# Designing a Minibinder for a MoaF-like Domain

The target is a MoaF-like domain-containing protein from the Terrabacteria group.

Target sequence: MTVFEKVRGKRVDVDYESGDHYVSDYLSESELRWNALSVVGEGEPSSEVDPYDAVALGEDVYMVNWIEEAGVVASQVADFGNSRVTTFLTWPEEGAHGGRGKMVLEGRLTLVG

Starting binder: DEQRAQRRYIELVTRADKRKMTAEEIREGLERIVAYFRDLISEAMIERLRTQAEGLIARLEAQ

In silico complex, binder last:
């Protein structure tokens, strides 16, 4: 079962412990749209459609990877069985090891819709 | 709070790329982030964010 089949047209709500909040739409077996739901005063919420690769890591657990237009790389472990998410992010950062900053985000993941 | 500030900077990078922002616009965006987080993050983190913004400007100008 692919992650696209797993979500069955529902939206994926990702609520990180940091306060960052996103909703993802899986548009196909190969493209997703992430939508930032800003929690700190900022202009328009951002969103983007990106190609993704996914692999099942176990029952109800998927690794979903994508690269954003600005060079951000996301590697996300979506655990639908336990409603948990862990996401590794990298971005260009001059002076950082390998020229890239990194962080790990953890939070809750739910199907809505 | 330092992760939140870093996330706001990452969103600024996305906007800067999509909207073809000038160096002045990027610096203004970064300083808004700093103003919001000033009392919530370290001075070292503020400097890191400013350095990242200047790196972004340099990369975009080299394109």
């Amino acid at each position: 079962m692919t992650v696209f089949e797993k979500v069955r047209g529902k939206r994926v709500d990702v609520d990180y412990e940091s306060g960052d909040h996103y909703v993802s739409d899986y548009l196909s077996e190969s493209e997703l749209r992430w939508n930032a739901l800003s929690v700190v005063g900022e202009g328009e919420p951002s969103s983007e459609v990106d190609p993704y690769d996914a692999v099942a890591l176990g029952e109800d657990v998927y690794m979903v990877n994508w690269i954003e237009e600005a060079g951000v790389v996301a590697s996300q472990v979506a655990d639908f069985g336990n409603s948990r998410v862990t996401t590794f992010l990298t971005w260009p950062e001059e002076g950082a090891h390998g020229g890239r900053g990194k962080m790990v985000l953890e939070g809750r993941l739910t199907l809505v819709g | 709070d330092e992760q939140r500030a870093q996330r706001r900077y990452i969103e600024l990078v996305t906007r800067a790329d999509k909207r073809k922002m000038t160096a002045e616009e990027i610096r203004e965006g970064l300083e808004r982030i700093v103003a919001y987080f000033r009392d919530l993050i370290s001075e070292a983190m503020i400097e890191r964010l400013r350095t990242q913004a200047e790196g972004l400007i340099a990369r975009l100008e080299a394109q």

Every structure and binding effect described here is computed rather than measured.

## Round 1

What happens when the starting binder takes T to R at position 14, in helix 1?

Prediction: Affinity increases greatly, and this variant becomes the template. T14 only grazes the target's E48 and A70, whereas R14 forms a salt bridge with target E68, hydrogen-bonds to Y22 and rests against W34. Arginine's length and positive charge appear to suit this acidic, aromatic patch.

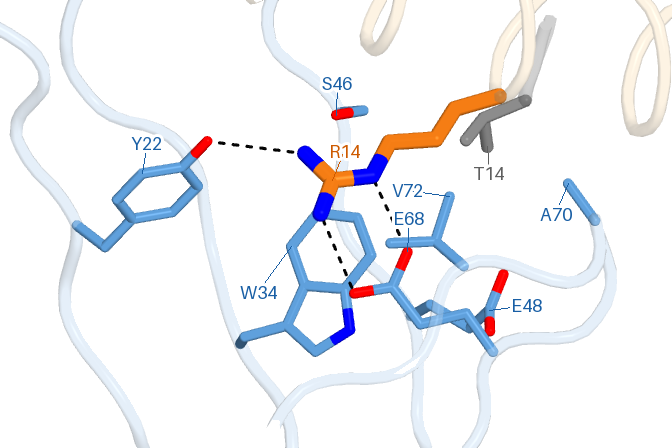
T to R at position 14, with the old side chain gray, the new one orange and target residues, including Y22, W34 and E68, blue. Dashes in these pictures mark polar contacts in a single prediction; some don't hold up in repeat predictions, and the text doesn't count them.

## Round 2

How does the template respond to R to A at position 8, Y to L at position 9 and D to V at position 17 in helix 1, plus R to P at position 32 in helix 2?

Prediction: There is a large decrease in affinity, with no reliable pose. In the template, R8 contacts target V40 and R32 pairs with target E42. Proline may also disrupt helix 2, but the four effects cannot be separated.

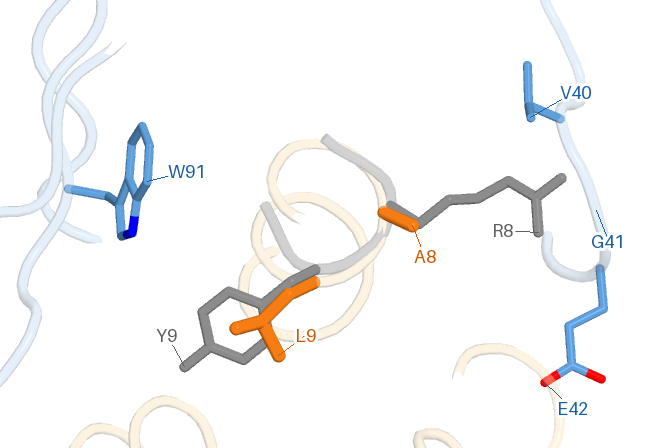
R to A at position 8 and Y to L at position 9, overlaid on the template's pose near target V40 and W91.

## Round 3

What about just R to A at position 8 and R to P at position 32?

Prediction: Affinity decreases, so the template stays. A8 lacks R8's hydrogen bond to the target's V40 backbone, and P32 gives up the salt bridge with target E42. Either loss, or helix strain from proline, could be responsible.

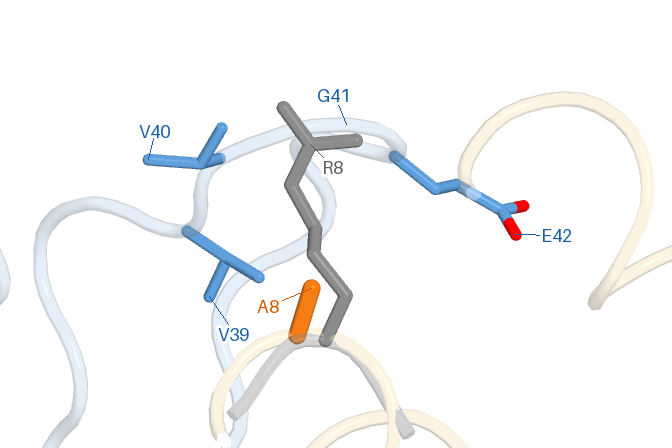
R to A at position 8, beside target V40 and E42.

## Round 4

What follows from four helix 1 mutations: R to L at position 4, Q to F at position 6, E to S at position 11 and R to P at position 19?

Prediction: Affinity falls steeply, and no dependable complex emerges. The template's Q6 lies against target W91 and M103, and its E11 hydrogen-bonds to target Y22 and S46. Disturbing these contacts may hurt, as may a helical proline.

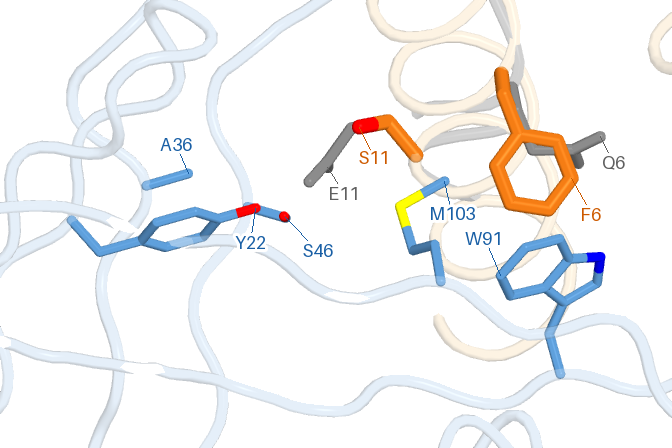
E to S at position 11 and Q to F at position 6, overlaid on the template's pose near target Y22, S46 and W91.

## Round 5

Where does E to A at position 11 lead when joined by G to Y at position 29, in helix 2?

Prediction: The pair sharply decreases affinity and leaves the pose uncertain. Alanine cannot make E11's hydrogen bonds to target Y22 and S46. Binder G29 has no consistent target contact, though a bulky tyrosine might crowd the binder's own fold.

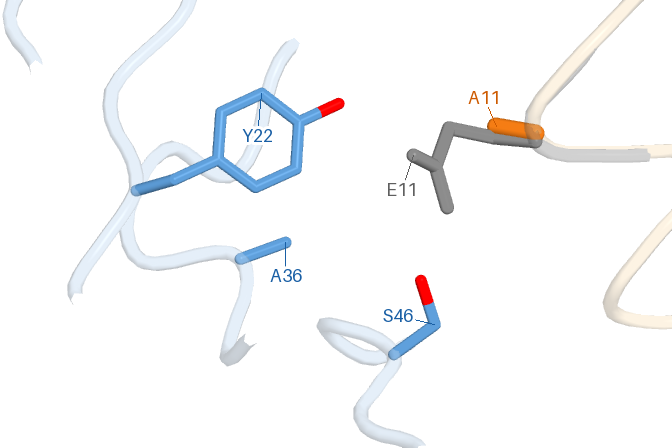
E to A at position 11, overlaid on the template's pose near target Y22, A36 and S46.

## Round 6

How do R to N at position 8 and R to V at position 32 fare?

Prediction: Affinity decreases greatly, and the binder sits differently. The arginines' contacts with target V40 and E42 give way to N8 hydrogen-bonding with target H21 and V32 touching target L37. This arrangement appears a poor substitute.

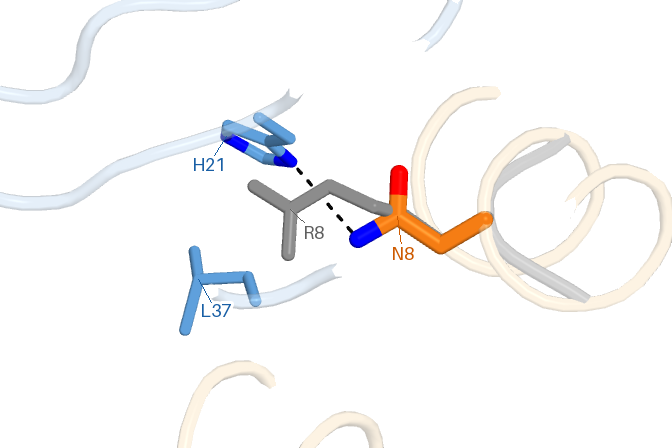
R to N at position 8 near target H21 and L37, with the old binder overlaid on the new pose.

## Round 7

What does R to M at position 7, in helix 1, do alone?

Prediction: A large drop in affinity follows, without a trustworthy pose. The template's R7 lies against target M103 and L105 and forms a salt bridge with D20. Methionine cannot supply that charge pairing, which may matter in this template.

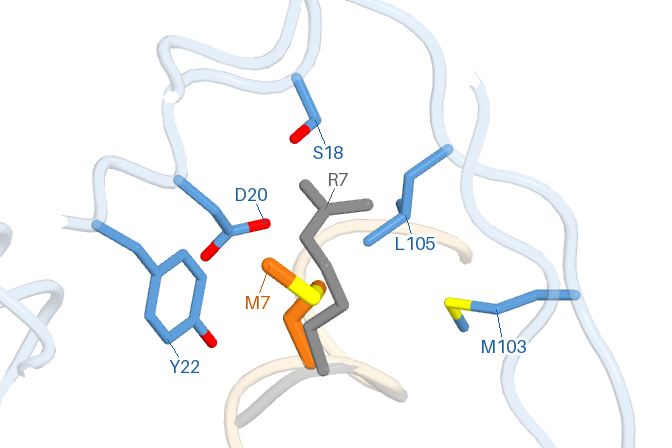
R to M at position 7, overlaid on the template's pose near target D20, M103 and L105.

## Round 8

And if R to M at position 7 comes with D to V at position 17?

Prediction: Affinity increases, and both mutations enter the template. M7 trades the salt bridge for packing against target D20, Y22, L89 and M103, while binder R8 now pairs with D20. V17 keeps the contact with target A70 and removes D17's negative charge near target E69.

Only position 17 differs from round 7, so valine makes the difference alongside M7, plausibly by relieving repulsion.

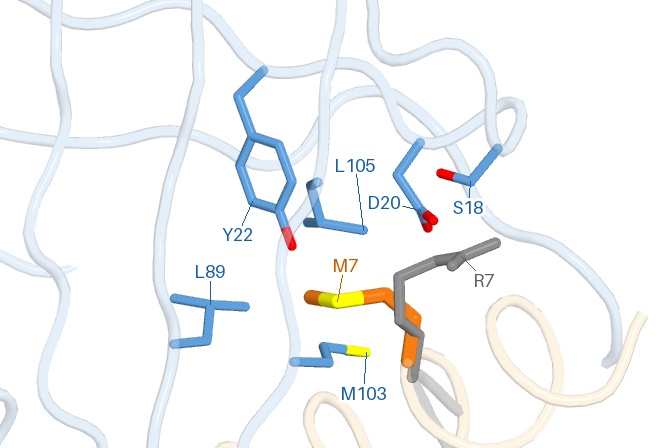
R to M at position 7, among target D20, Y22, L89 and M103.

## Round 9

What is the effect of R to A at position 8 by itself?

Prediction: Affinity is essentially unchanged, and the template keeps R8. Alanine loses the salt bridge with target D20 but still touches target V40, which binder F37 now also meets. The bridge seems dispensable, which casts suspicion on proline in round 3, although that template differs.

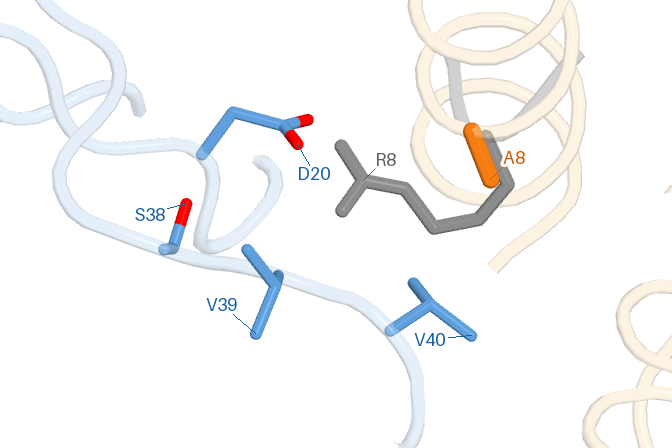
R to A at position 8, near target D20 and V40.

## Round 10

What if R to A at position 8 accompanies E to N at position 11?

Prediction: Affinity holds about level, and neither mutation is kept. A8 only brushes target V40, while N11 touches target V39 in place of E11's hydrogen bonds to Y22 and S46. Those bonds appear nonessential here.

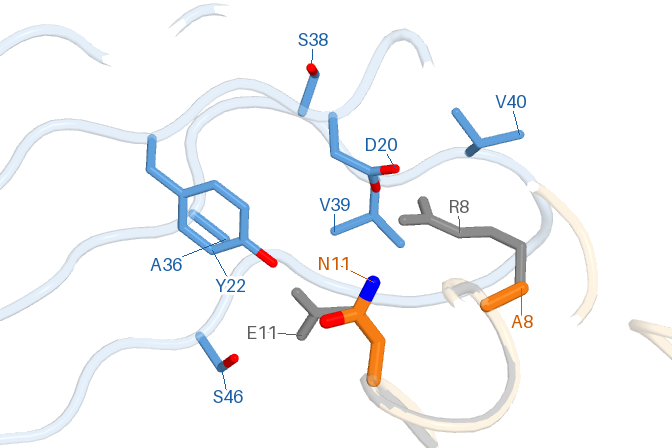
E to N at position 11 and R to A at position 8, near target Y22, V39, V40 and S46.

## Round 11

How does helix 1 respond to R to K at positions 4, 14 and 15, together with I to V at position 10?

Prediction: These mutations decrease affinity. K4 and V10 retain their predecessors' partners, and position 15 remains peripheral. K14 keeps target W34 and E68 and adds V72, but loses the hydrogen bond to Y22. That loss is one possible cause among several.

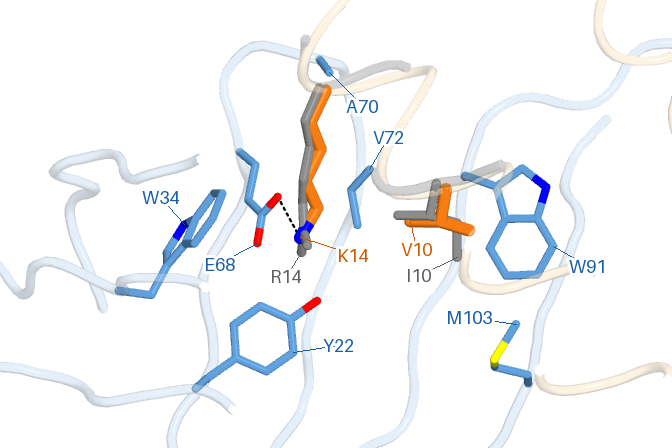
R to K at position 14 and I to V at position 10, near target Y22, W34, E68 and W91.

## Round 12

What comes of Q to F at position 3 and R to K at position 4 in helix 1, with R to D at position 48 and R to K at position 59 in helix 3?

Prediction: Affinity decreases sharply, and the binder cannot be placed reliably. Phenylalanine lacks the amide of Q3, which hydrogen-bonds to the target's V104 backbone. D48 reverses the charge that pairs with target E93. Either could contribute.

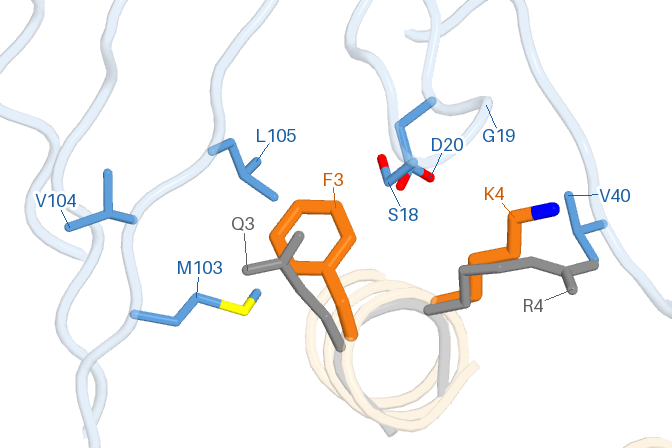
Q to F at position 3 and R to K at position 4, overlaid on the template's pose near target S18 and V104.

## Round 13

What does Q to H at position 52, in helix 3, bring?

Prediction: The result is a decrease in affinity. Both residues touch target E93, but histidine hydrogen-bonds to the target's P92 backbone instead of W91. Binder I10 and R59 also lose contact with target V72 and P92, respectively. Glutamine's flexible amide may fit better than a ring.

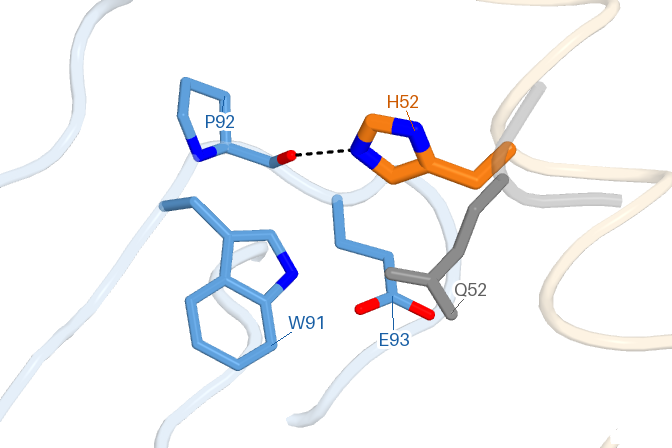
Q to H at position 52, beside target W91, P92 and E93.

## Round 14

How do Y to L at position 9 and V to T at position 17 compare with the template?

Prediction: Affinity drops greatly, with no convincing pose. Threonine introduces a hydroxyl where V17 meets target A70. Binder Y9 scarcely reaches target W91, yet leucine also replaces it in round 2, so it may have a role that its contacts do not explain.

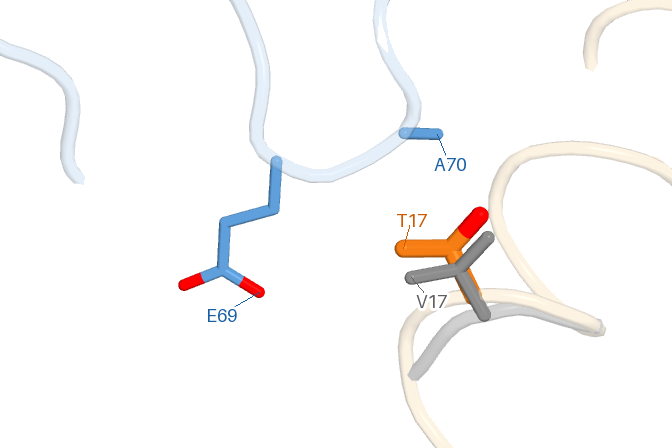
V to T at position 17, overlaid on the template's pose near target E69 and A70.

## Round 15

What happens with R to A at position 8 and V to M at position 13 in helix 1, L to F at position 30 in helix 2, and T to R at position 51 in helix 3?

Prediction: Together they increase affinity, and all four join the template. V13 only skims target A70, whereas the longer M13 lies against A70 and P92. A8 gives up the bridge to target D20 but touches V40, as binder F37 now does. Positions 30 and 51 make no lasting target contact before or after. Methionine's reach is a plausible explanation, but no variant isolates it.

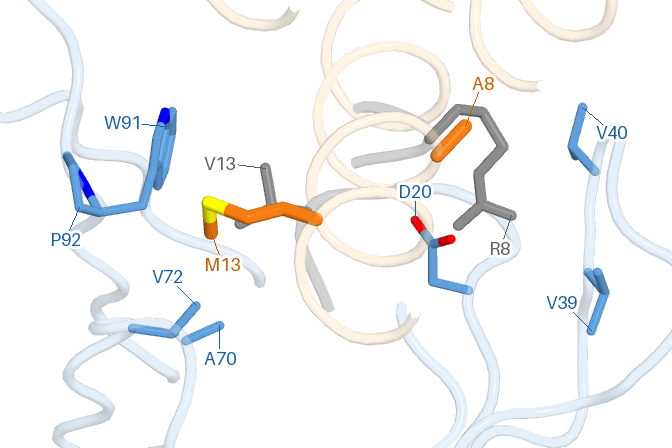
R to A at position 8 and V to M at position 13, near target V40, A70 and P92.

## Round 16

What about M to S at position 7 with V to I at position 17?

Prediction: Affinity stays much the same, and the template stands. S7 replaces methionine's packing with a hydrogen bond to target D20, perhaps an even exchange. I17 meets target A70 as valine does.

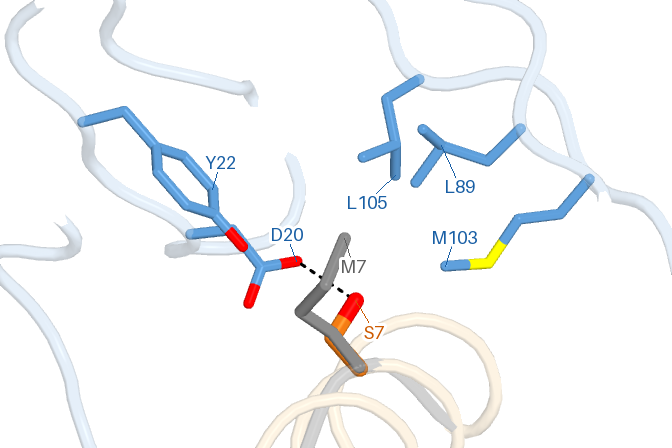
M to S at position 7, near target D20, Y22 and L89.

## Round 17

What does E to D at position 11 change?

Prediction: There is no appreciable change in affinity, so E11 remains. The shorter aspartate keeps the hydrogen bond to target S46 and loses the one to Y22, again suggesting that the latter is expendable.

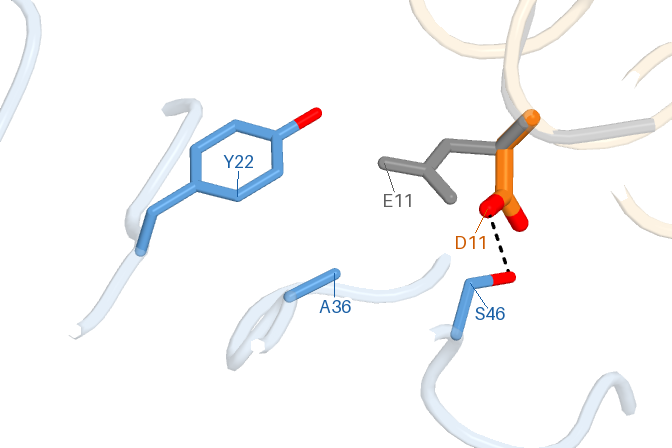
E to D at position 11, beside target Y22, A36 and S46.

## What the target wants

The best design overall comes from round 15, with a confidently modelled interface and far higher predicted affinity than the start.

Final binder: DEQRAQMAYIELMRRAVKRKMTAEEIREGFERIVAYFRDLISEAMIERLRRQAEGLIARLEAQ

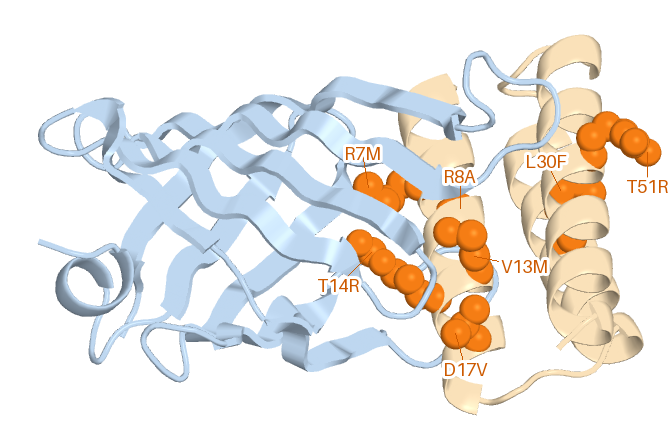
The final complex, with the target pale blue, the binder pale orange and side chains that differ from the start as orange spheres.

The predictions favor an interface carried by binder helix 1. The clearest preference is arginine at position 14, reaching target Y22, W34 and E68. Position 17 suits a nonpolar valine or isoleucine against target A70, and the best design adds M13 nearby. Binder Q3, Q6 and I10 cover the target surface around W91 and M103. From the other helices, R32 and R48 pair with target E42 and E93, and glutamine is preferred over histidine at position 52.

Other binder positions are more flexible. Position 8 accepts alanine, and position 11 accepts aspartate or, alongside A8, asparagine. Position 7 accepts methionine or serine in variants with a nonpolar residue at 17.

The predictions disfavor M7 while an aspartate remains near target E69. Helical prolines, an acid facing target E93, leucine at position 9 and very small residues at position 11 also warrant caution, though each appears only in combination with other mutations.